Engineer: The target is thioredoxin from Piscirickettsia: METLLCLTNENFDQTVEDNELTVVEFHADWCEPCRSFDKVFVEVAKEHADVVFAKIDTEKEVELAREFHVRSIPRLMIFKKNVVVADQTGELPFDVVNDLIKQAKSLDMSDIHQHMAKQFLS

The starting binder is a nanobody: QVQLQESGGGLVQAGGSLRLSCAASGRTKYINAYGWFRKAPGKEREFVAAIVRVDDTTYYADSVKGRFAFSRDNAKNTVYLQMNSLKPEDTAVYYCVASYRLGRDLSDPESYYYWGQGTQVTVSS

In silico complex, binder last:
């Protein structure tokens, strides 16, 4: 059974809206680090059956890649309740991806306001 | 793609007020922050203000703190910059900006992926 979704410009917004957590990989067929990262992505997905794991082909989905300013692949983004709560570039190890998802699961949306603000100079 | 349209610029005497508006359209639901930057002739772009979408927390450059107020109307996808006690030094093109990224320095122009065309504000003495 396929546990990964293919996201397009047409189904992206509904997918993110319908699910509490969506983990997205931006990739391309020519990208060797992406193929290596795909193995990690599949293994982490097995540990989180309650989370949607999805892939965006940057060669086919030019508008999505442009919208999120994808300049390097692989790139991982995590959406919780329409908010980008994680955004990482490069091939990540299993433990890093797993920890990001656990952190995203435990985020209270009121706490997310504090996380968004703490990078700002006051 | 997100598009930002500024309005409300113009000519005003020193000590006067203006309210800038920025209407956002497109895939706006992922935007986490809006901001204003300004560019005067011969100067680099300068941070003016930022607002965080989820809780409306606002941040201001020291040069405008206490005079400018940033607010948001979620129902209209519009943000506002109320500018009071204007000085000739406030003369610039004002740009509305937006970002979906979390955990970026909101005072850094490179943190913002979406930029409006700008609206001219001119403060005469």
């Amino acid at each position: 059974m396929e546990t990964l979704l293919c996201l397009t410009n047409e189904n992206f917004d509904q997918t993110v809206e319908d699910n509490e957590l969506t983990v997205v990989e931006f990739h391309a067929d020519w990208c060797e680090p992406c193929r290596s990262f795909d193995k990690v992505f599949v293994e982490v997905a097995k540990e989180h059956a309650d989370v949607v794991f999805a892939k965006i082909d940057t060669e086919k989905e030019v508008e999505l890649a442009r919208e999120f300013h994808v300049r390097s692949i692989p790139r991982l983004m995590i959406f919780k309740k329409n908010v980008v709560v994680a955004d990482q570039t490069g091939e990540l190890p299993f433990d890093v991806v797993n920890d990001l998802i656990k952190q995203a699961k435990s985020l209270d949306m009121s706490d997310i306001h504090q996380h968004m603000a703490k990078q700002f100079l006051s | 793609q997100v598009q930002l349209q500024e309005s409300g610029g113009g000519l005003v005497q020193a000590g006067g007020s203006l309210r800038l508006s920025c209407a956002a359209s497109g895939r706006t639901k992922y935007i986490n922050a809006y901001g204003w930057f300004r560019k005067a002739p011969g100067k680099e772009r300068e941070f003016v203000a930022a607002i965080v979408r989820v809780d409306d927390t606002t941040y201001y450059a020291d040069s405008v703190k206490g005079r400018f107020a940033f607010s948001r109307d979620n129902a209209k996808n519009t943000v506002y910059l109320q500018m009071n006690s204007l000085k000739p030094e406030d003369t610039a093109v004002y740009y509305c900006v937006a970002s979906y990224r979390l955990g970026r320095d909101l005072s850094d122009p490179e943190s913002y992926y979406y930029w409006g065309q700008g609206t001219q504000v001119t403060v005469s003495s």

How does it sit?

Analyst: The structures and binding verdicts here all come from computation, with no experiment behind them. Numbering runs sequentially along each chain. In the binder's CDR1, Arg27 and Lys29 pair with acidic target residues, while Tyr30 nestles among target Phe12, Val16, Phe68 and Phe79. CDR3 reaches target Phe68, His69 and the strand around Val84. CDR2 leans on target His113, Met116 and Phe120.

Engineer: That is our template until something beats it. What about Arg27→Ser with Asp55→Thr?

Analyst: Arg27 hydrogen-bonds to target Asn9 and forms salt bridges with Asp13 and Glu67; Asp55 rests against target His113. The variant ranks far worse, with no reliable placement on the target. Losing arginine's charge and reach is a plausible cause, though neither swap is isolated.

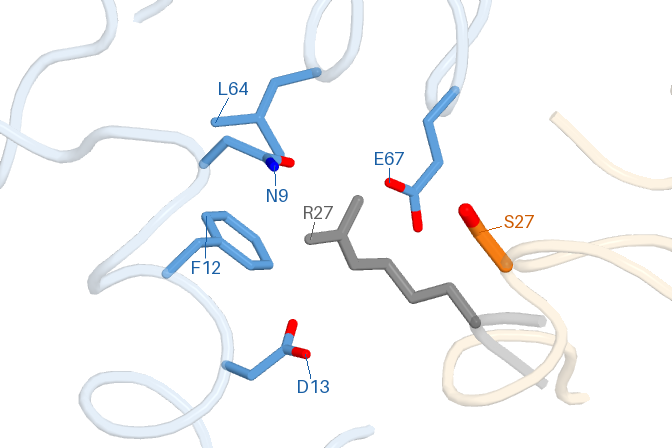
Arg27→Ser, with the old side chain gray, the new one orange, and target residues including Asn9, Asp13 and Glu67 blue. The close-ups each come from a single predicted structure, whose polar contacts are dashed; the text goes by what most predictions agree on, which may be fewer bonds.

Engineer: And Val54→Ile with Ser99→Leu?

Analyst: Val54 in CDR2 touches target His113, while Ser99 in CDR3 has no lasting contact. This pair comes out behind in the prediction. Ile54 shifts to target Ile112, Leu99 finds no partner, and binder Leu102 loses target Met116. The added bulk may nudge the loops out of position.

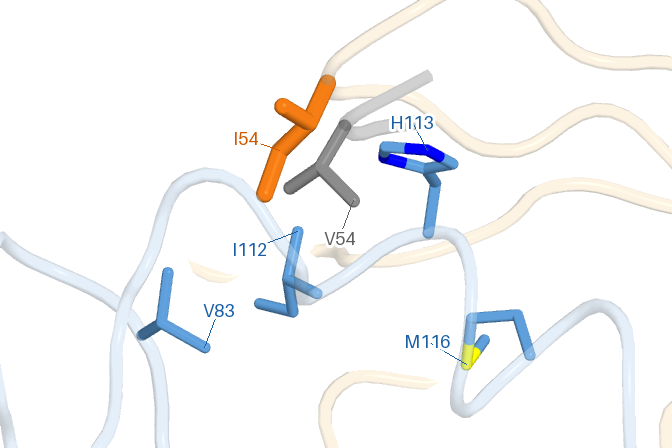
Val54→Ile beside target Ile112, His113 and Met116.

Engineer: What does Tyr100→Phe do?

Analyst: Tyr100 in CDR3 lies against target Phe68, Met77 and Val84, hydrogen-bonding to Arg75 and the Phe68 backbone. The ranking is about the same, so the template stays. Phenylalanine keeps the packing without those bonds, suggesting that the ring matters more than the hydroxyl.

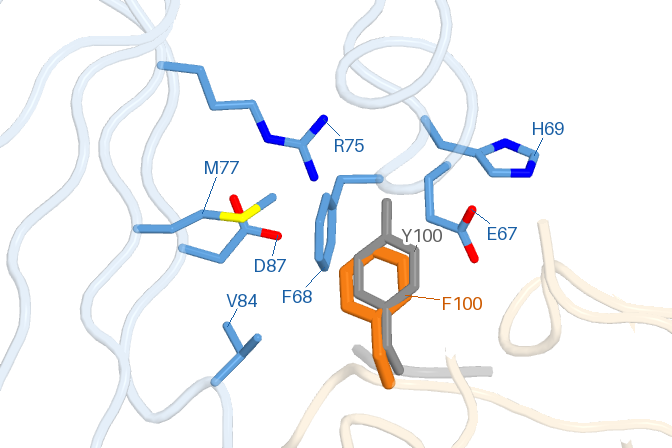
Tyr100→Phe among target Phe68, Arg75, Met77 and Val84.

Engineer: Suppose Tyr100→Phe comes with Tyr113→His.

Analyst: Tyr100 has those same contacts, and Tyr113, also in CDR3, leans on target His69. By the model, this variant is more likely to bind, and it becomes the template. Phe100 keeps the hydrophobic contacts, binder His113 makes a backbone hydrogen bond to target His69, and CDR2 gains hydrogen bonds. Since Phe100 alone is neutral, the histidine probably supplies the benefit, by itself or in combination.

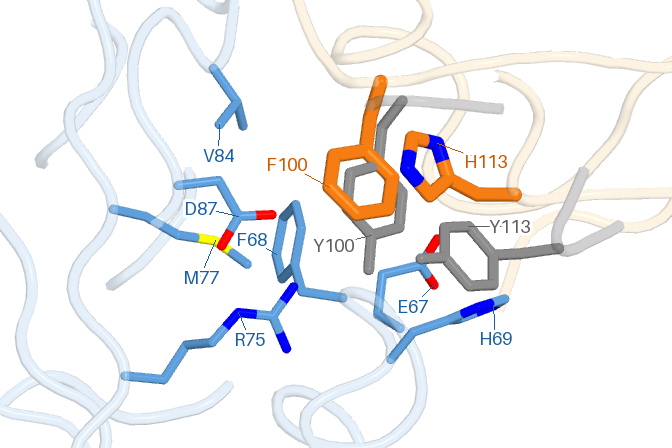
Tyr100→Phe and Tyr113→His near target Phe68, His69 and Val84.

Engineer: How about Lys29→Leu with Asp55→Gly?

Analyst: Lys29 forms a salt bridge with target Glu17, and Asp55 now hydrogen-bonds to target His113. The variant ranks worse. Leu29 touches target Glu17 and Asn82 but offers no charge, while Gly55 loses steady contact. Either missing polar interaction could be responsible.

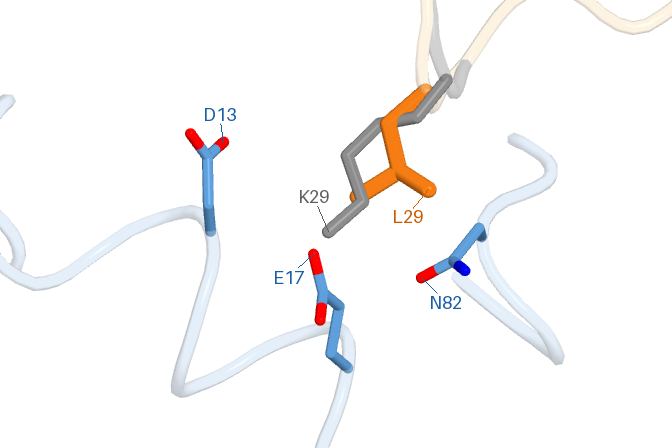
Lys29→Leu beside target Asp13, Glu17 and Asn82.

Engineer: And Thr57→Tyr with Leu102→Val?

Analyst: Thr57 in CDR2 only grazes target His113. Leu102 in CDR3 pairs its backbone with target Val84 and contacts Val85 and Ile112. The prediction hardly moves, so neither swap is kept. Tyr57 settles against target His113 and Val102 adds Met116, but binder Phe47 and Tyr59 each lose an interaction, perhaps cancelling the gains.

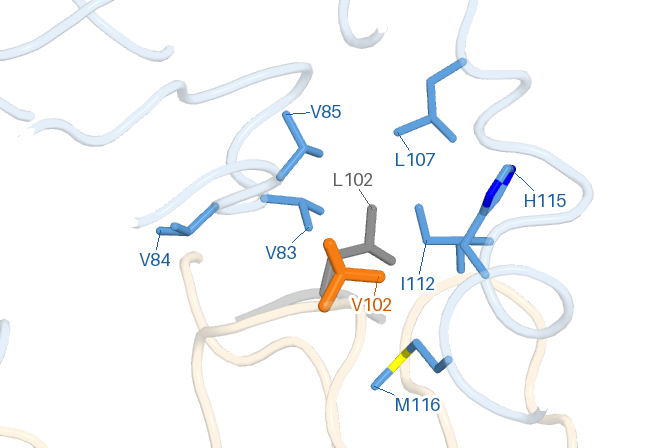
Leu102→Val near target Val84, Val85, Ile112 and Met116.

Engineer: What happens with Arg27→Phe and Tyr59→Gln?

Analyst: Arg27 engages target Asn9, Asp13 and Glu67. Tyr59 in CDR2 lies along target Met116, Ala117 and Phe120 and hydrogen-bonds to the backbone there. The model finds this variant far less likely to bind and cannot place it with confidence. Both variants lacking Arg27 fare badly, which points to its polar network, but each carries another swap.

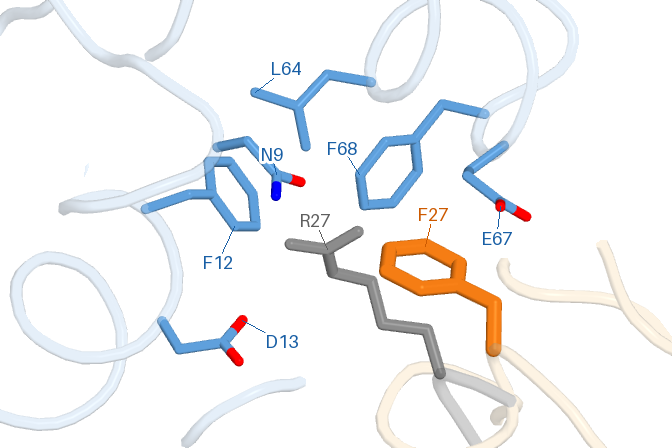
Arg27→Phe beside target Asn9, Asp13 and Glu67.

Engineer: What about Arg101→Met with Leu102→Tyr?

Analyst: Arg101 forms a salt bridge with target Asp87 but sits near the like-charged Arg75. Leu102 touches target Val85 and Ile112. The pair comes out ahead and becomes the template. Met101 lies along the target strand from Val84 to Asp87, while Tyr102 keeps the backbone bond and contacts target Val83, Val85, Leu107 and Met109. Broader hydrophobic coverage and relief of charge repulsion may both contribute.

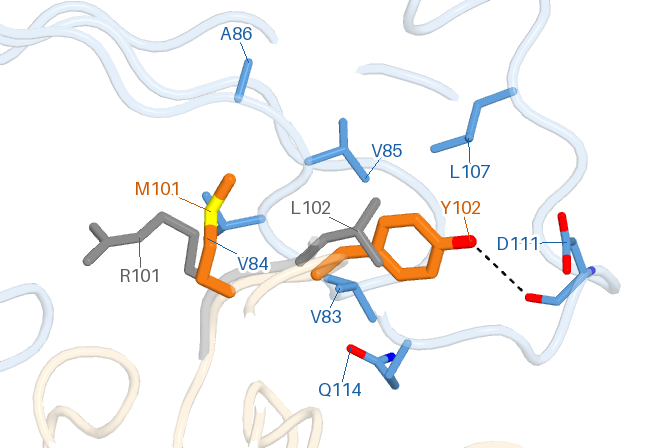
Arg101→Met and Leu102→Tyr near target Val83, Val84, Val85 and Leu107.

Engineer: And Lys29→Arg?

Analyst: Lys29 still pairs with target Glu17. The variant ranks about level, leaving the template unchanged. Arginine preserves the salt bridge and also touches target Asp13, so either positive side chain seems to serve.

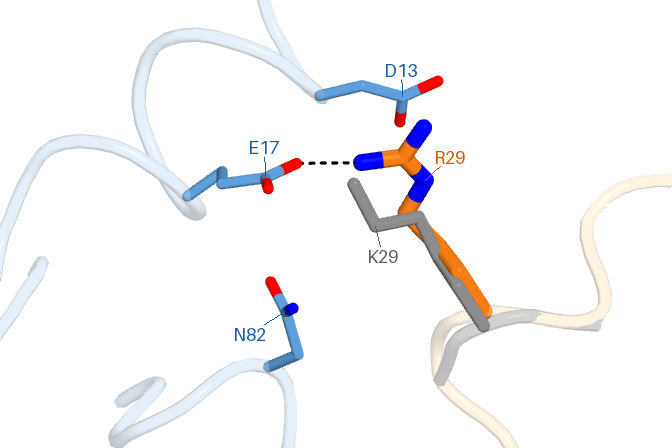
Lys29→Arg beside target Asp13, Glu17 and Asn82.

Engineer: How do Phe100→Gln and Tyr102→Asp fare together?

Analyst: Phe100 covers target Phe68, Met77 and Val84, and Tyr102 covers Val83, Val85, Leu107 and Met109. This variant falls far behind in the prediction, and no dependable complex emerges. Polar side chains probably suit these greasy surfaces poorly, since burying them costs their bonds to water.

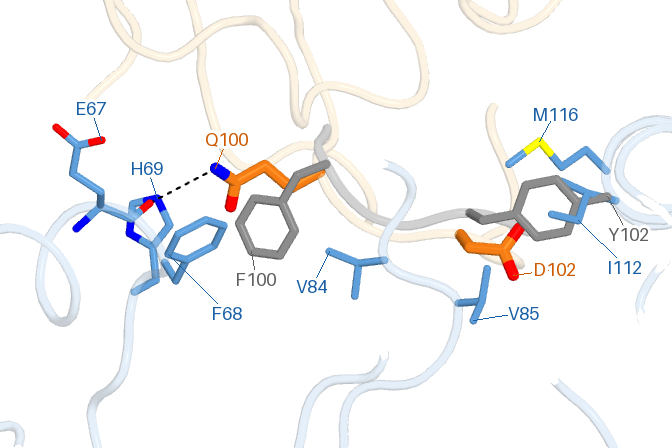
Phe100→Gln and Tyr102→Asp near target Phe68, Val84 and Val85.

Engineer: What about Val54→Arg?

Analyst: In this template, Val54 has no stable contact with the target. The swap ranks better and is carried forward. Arg54 hydrogen-bonds to the backbone of target Lys81 and lies against Lys81 and Met109, while binder Val52 and Tyr102 pick up target His115. Arginine's length likely spans a gap that valine cannot.

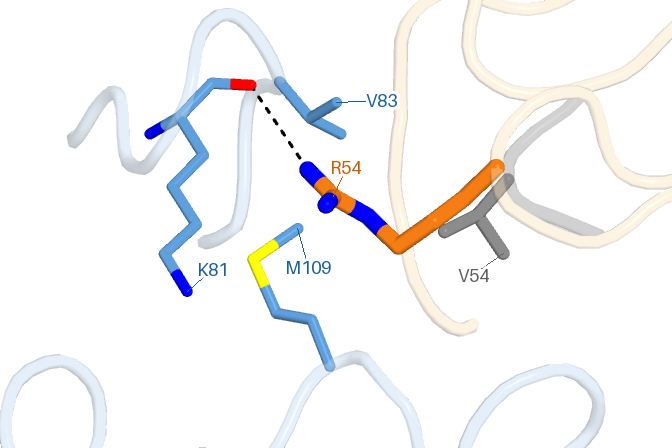
Val54→Arg beside target Lys81, Val83 and Met109.

Engineer: And Asp55→Thr with Tyr114→Lys?

Analyst: Asp55 just brushes target His115. Tyr114, at the end of CDR3, hydrogen-bonds to the side chain and backbone of target Glu67. By the model, the variant is less likely to bind. Thr55 touches target Ile112 and Lys114 gains a salt bridge with Glu67, but binder Phe100 loses target Met77 and Val84. That lost packing may outweigh the new charge pair.

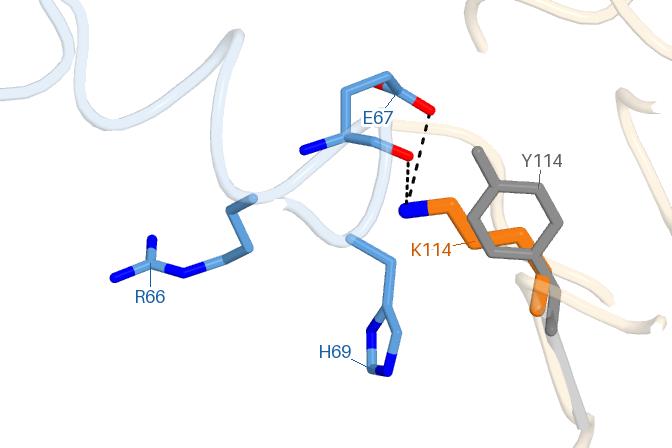
Tyr114→Lys beside target Arg66, Glu67 and His69.

Engineer: What does Gly103→Leu do?

Analyst: Gly103 in CDR3 skims target Gln114, His115, Ala117 and Lys118. This one ranks far worse. Leucine makes only glancing contact with target Met116, and binder Arg54 loses its hold on target Lys81. The loop probably needs glycine's small size or backbone freedom here.

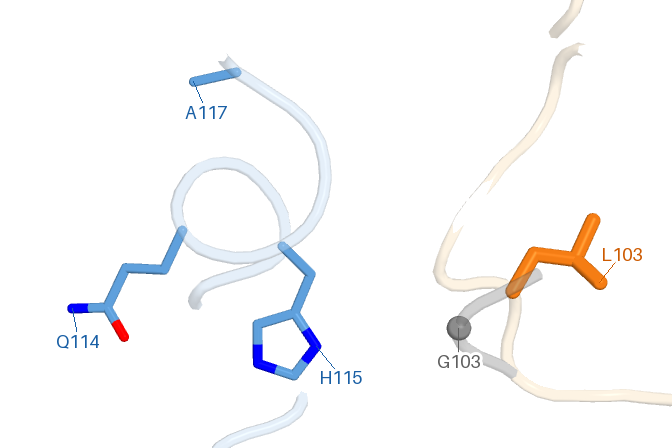
Gly103→Leu near target Gln114, His115 and Ala117.

Engineer: And Lys29→Tyr?

Analyst: The lysine's partner remains target Glu17. The variant comes out far behind. Tyr29 touches Glu17 and hydrogen-bonds to target Asn82, but the salt bridge disappears, as does binder Arg54's bond to target Lys81. Together with the leucine and arginine variants, this suggests that position 29 needs a positive charge.

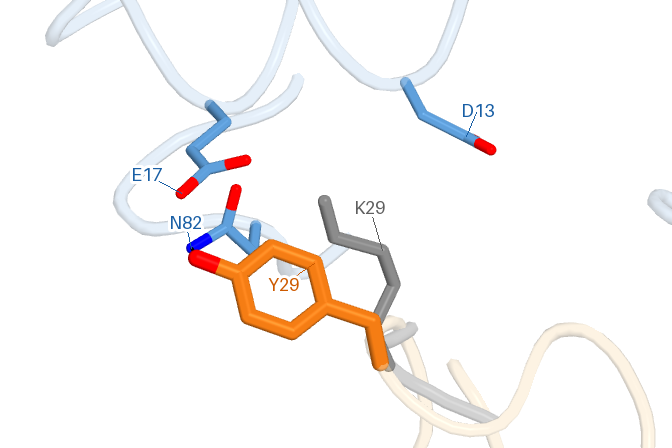
Lys29→Tyr beside target Asp13, Glu17 and Asn82.

Engineer: What about Tyr114→Lys alone?

Analyst: Tyr114 holds target Glu67 through hydrogen bonds. The swap ranks worse, so the drop does not require Thr55. Lysine again forms the salt bridge, and binder Phe100 again loses target Met77 and Val84. The tyrosine may help keep CDR3 seated.

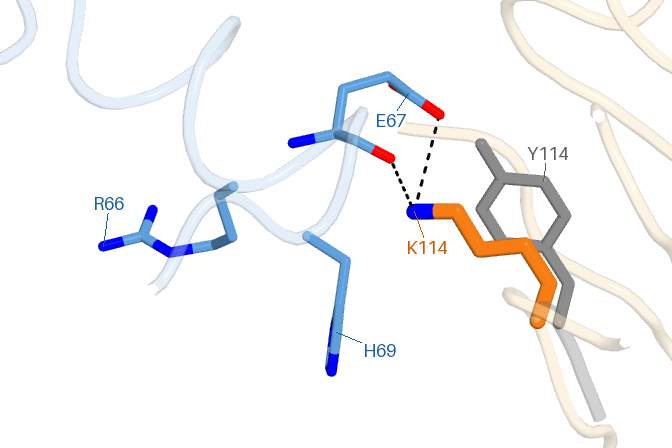
Tyr114→Lys near target Arg66, Glu67 and His69.

Engineer: And Val52→Ile with Tyr102→Leu?

Analyst: Val52 in CDR2 touches target His115, as does Tyr102, which also covers Val85, Leu107 and Met109. The model rates the pair less likely to bind. Ile52 moves to target Met116. Leu102 keeps its backbone bond but trades target Met109 and His115 for Val83 and Ile112. Tyrosine's larger ring may fit better, though Ile52 could share the blame.

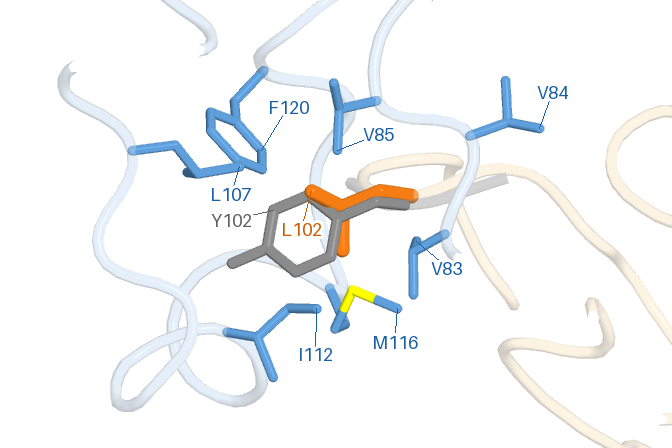
Tyr102→Leu near target Val83, Val85, Leu107 and Ile112.

Engineer: Which design is best overall?

Analyst: The template carrying Val54→Arg, Tyr100→Phe, Arg101→Met, Leu102→Tyr and Tyr113→His ranks far better than the start, with a confidently predicted interface. Its sequence is: QVQLQESGGGLVQAGGSLRLSCAASGRTKYINAYGWFRKAPGKEREFVAAIVRRDDTTYYADSVKGRFAFSRDNAKNTVYLQMNSLKPEDTAVYYCVASFMYGRDLSDPESYHYWGQGTQVTVSS

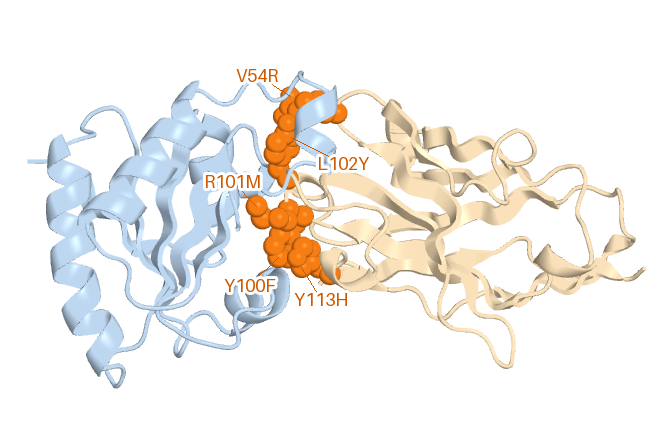
The final complex, with the target pale blue, the binder pale orange, and side chains that differ from the start as orange spheres.

Engineer: So what does this target want from a binder?

Analyst: The predictions favor a hydrophobic CDR3 stretch that pairs its backbone with target Val84: an aromatic ring at binder position 100, followed by Met101 and Tyr102, which improve the ranking as a pair. Around it, they favor arginine at 27 for target Asn9 and Asp13, lysine or arginine at 29 for target Glu17, and arginine at 54 to reach the target Lys81 backbone. Binder His113 and Tyr114 hold target His69 and Glu67. Binder Tyr30 stays well packed, though no variant tests it.

They disfavor removing the positive charges in CDR1, putting polar side chains at both 100 and 102, adding bulk at Gly103, and placing lysine at 114, where a new salt bridge comes with lost hydrophobic packing.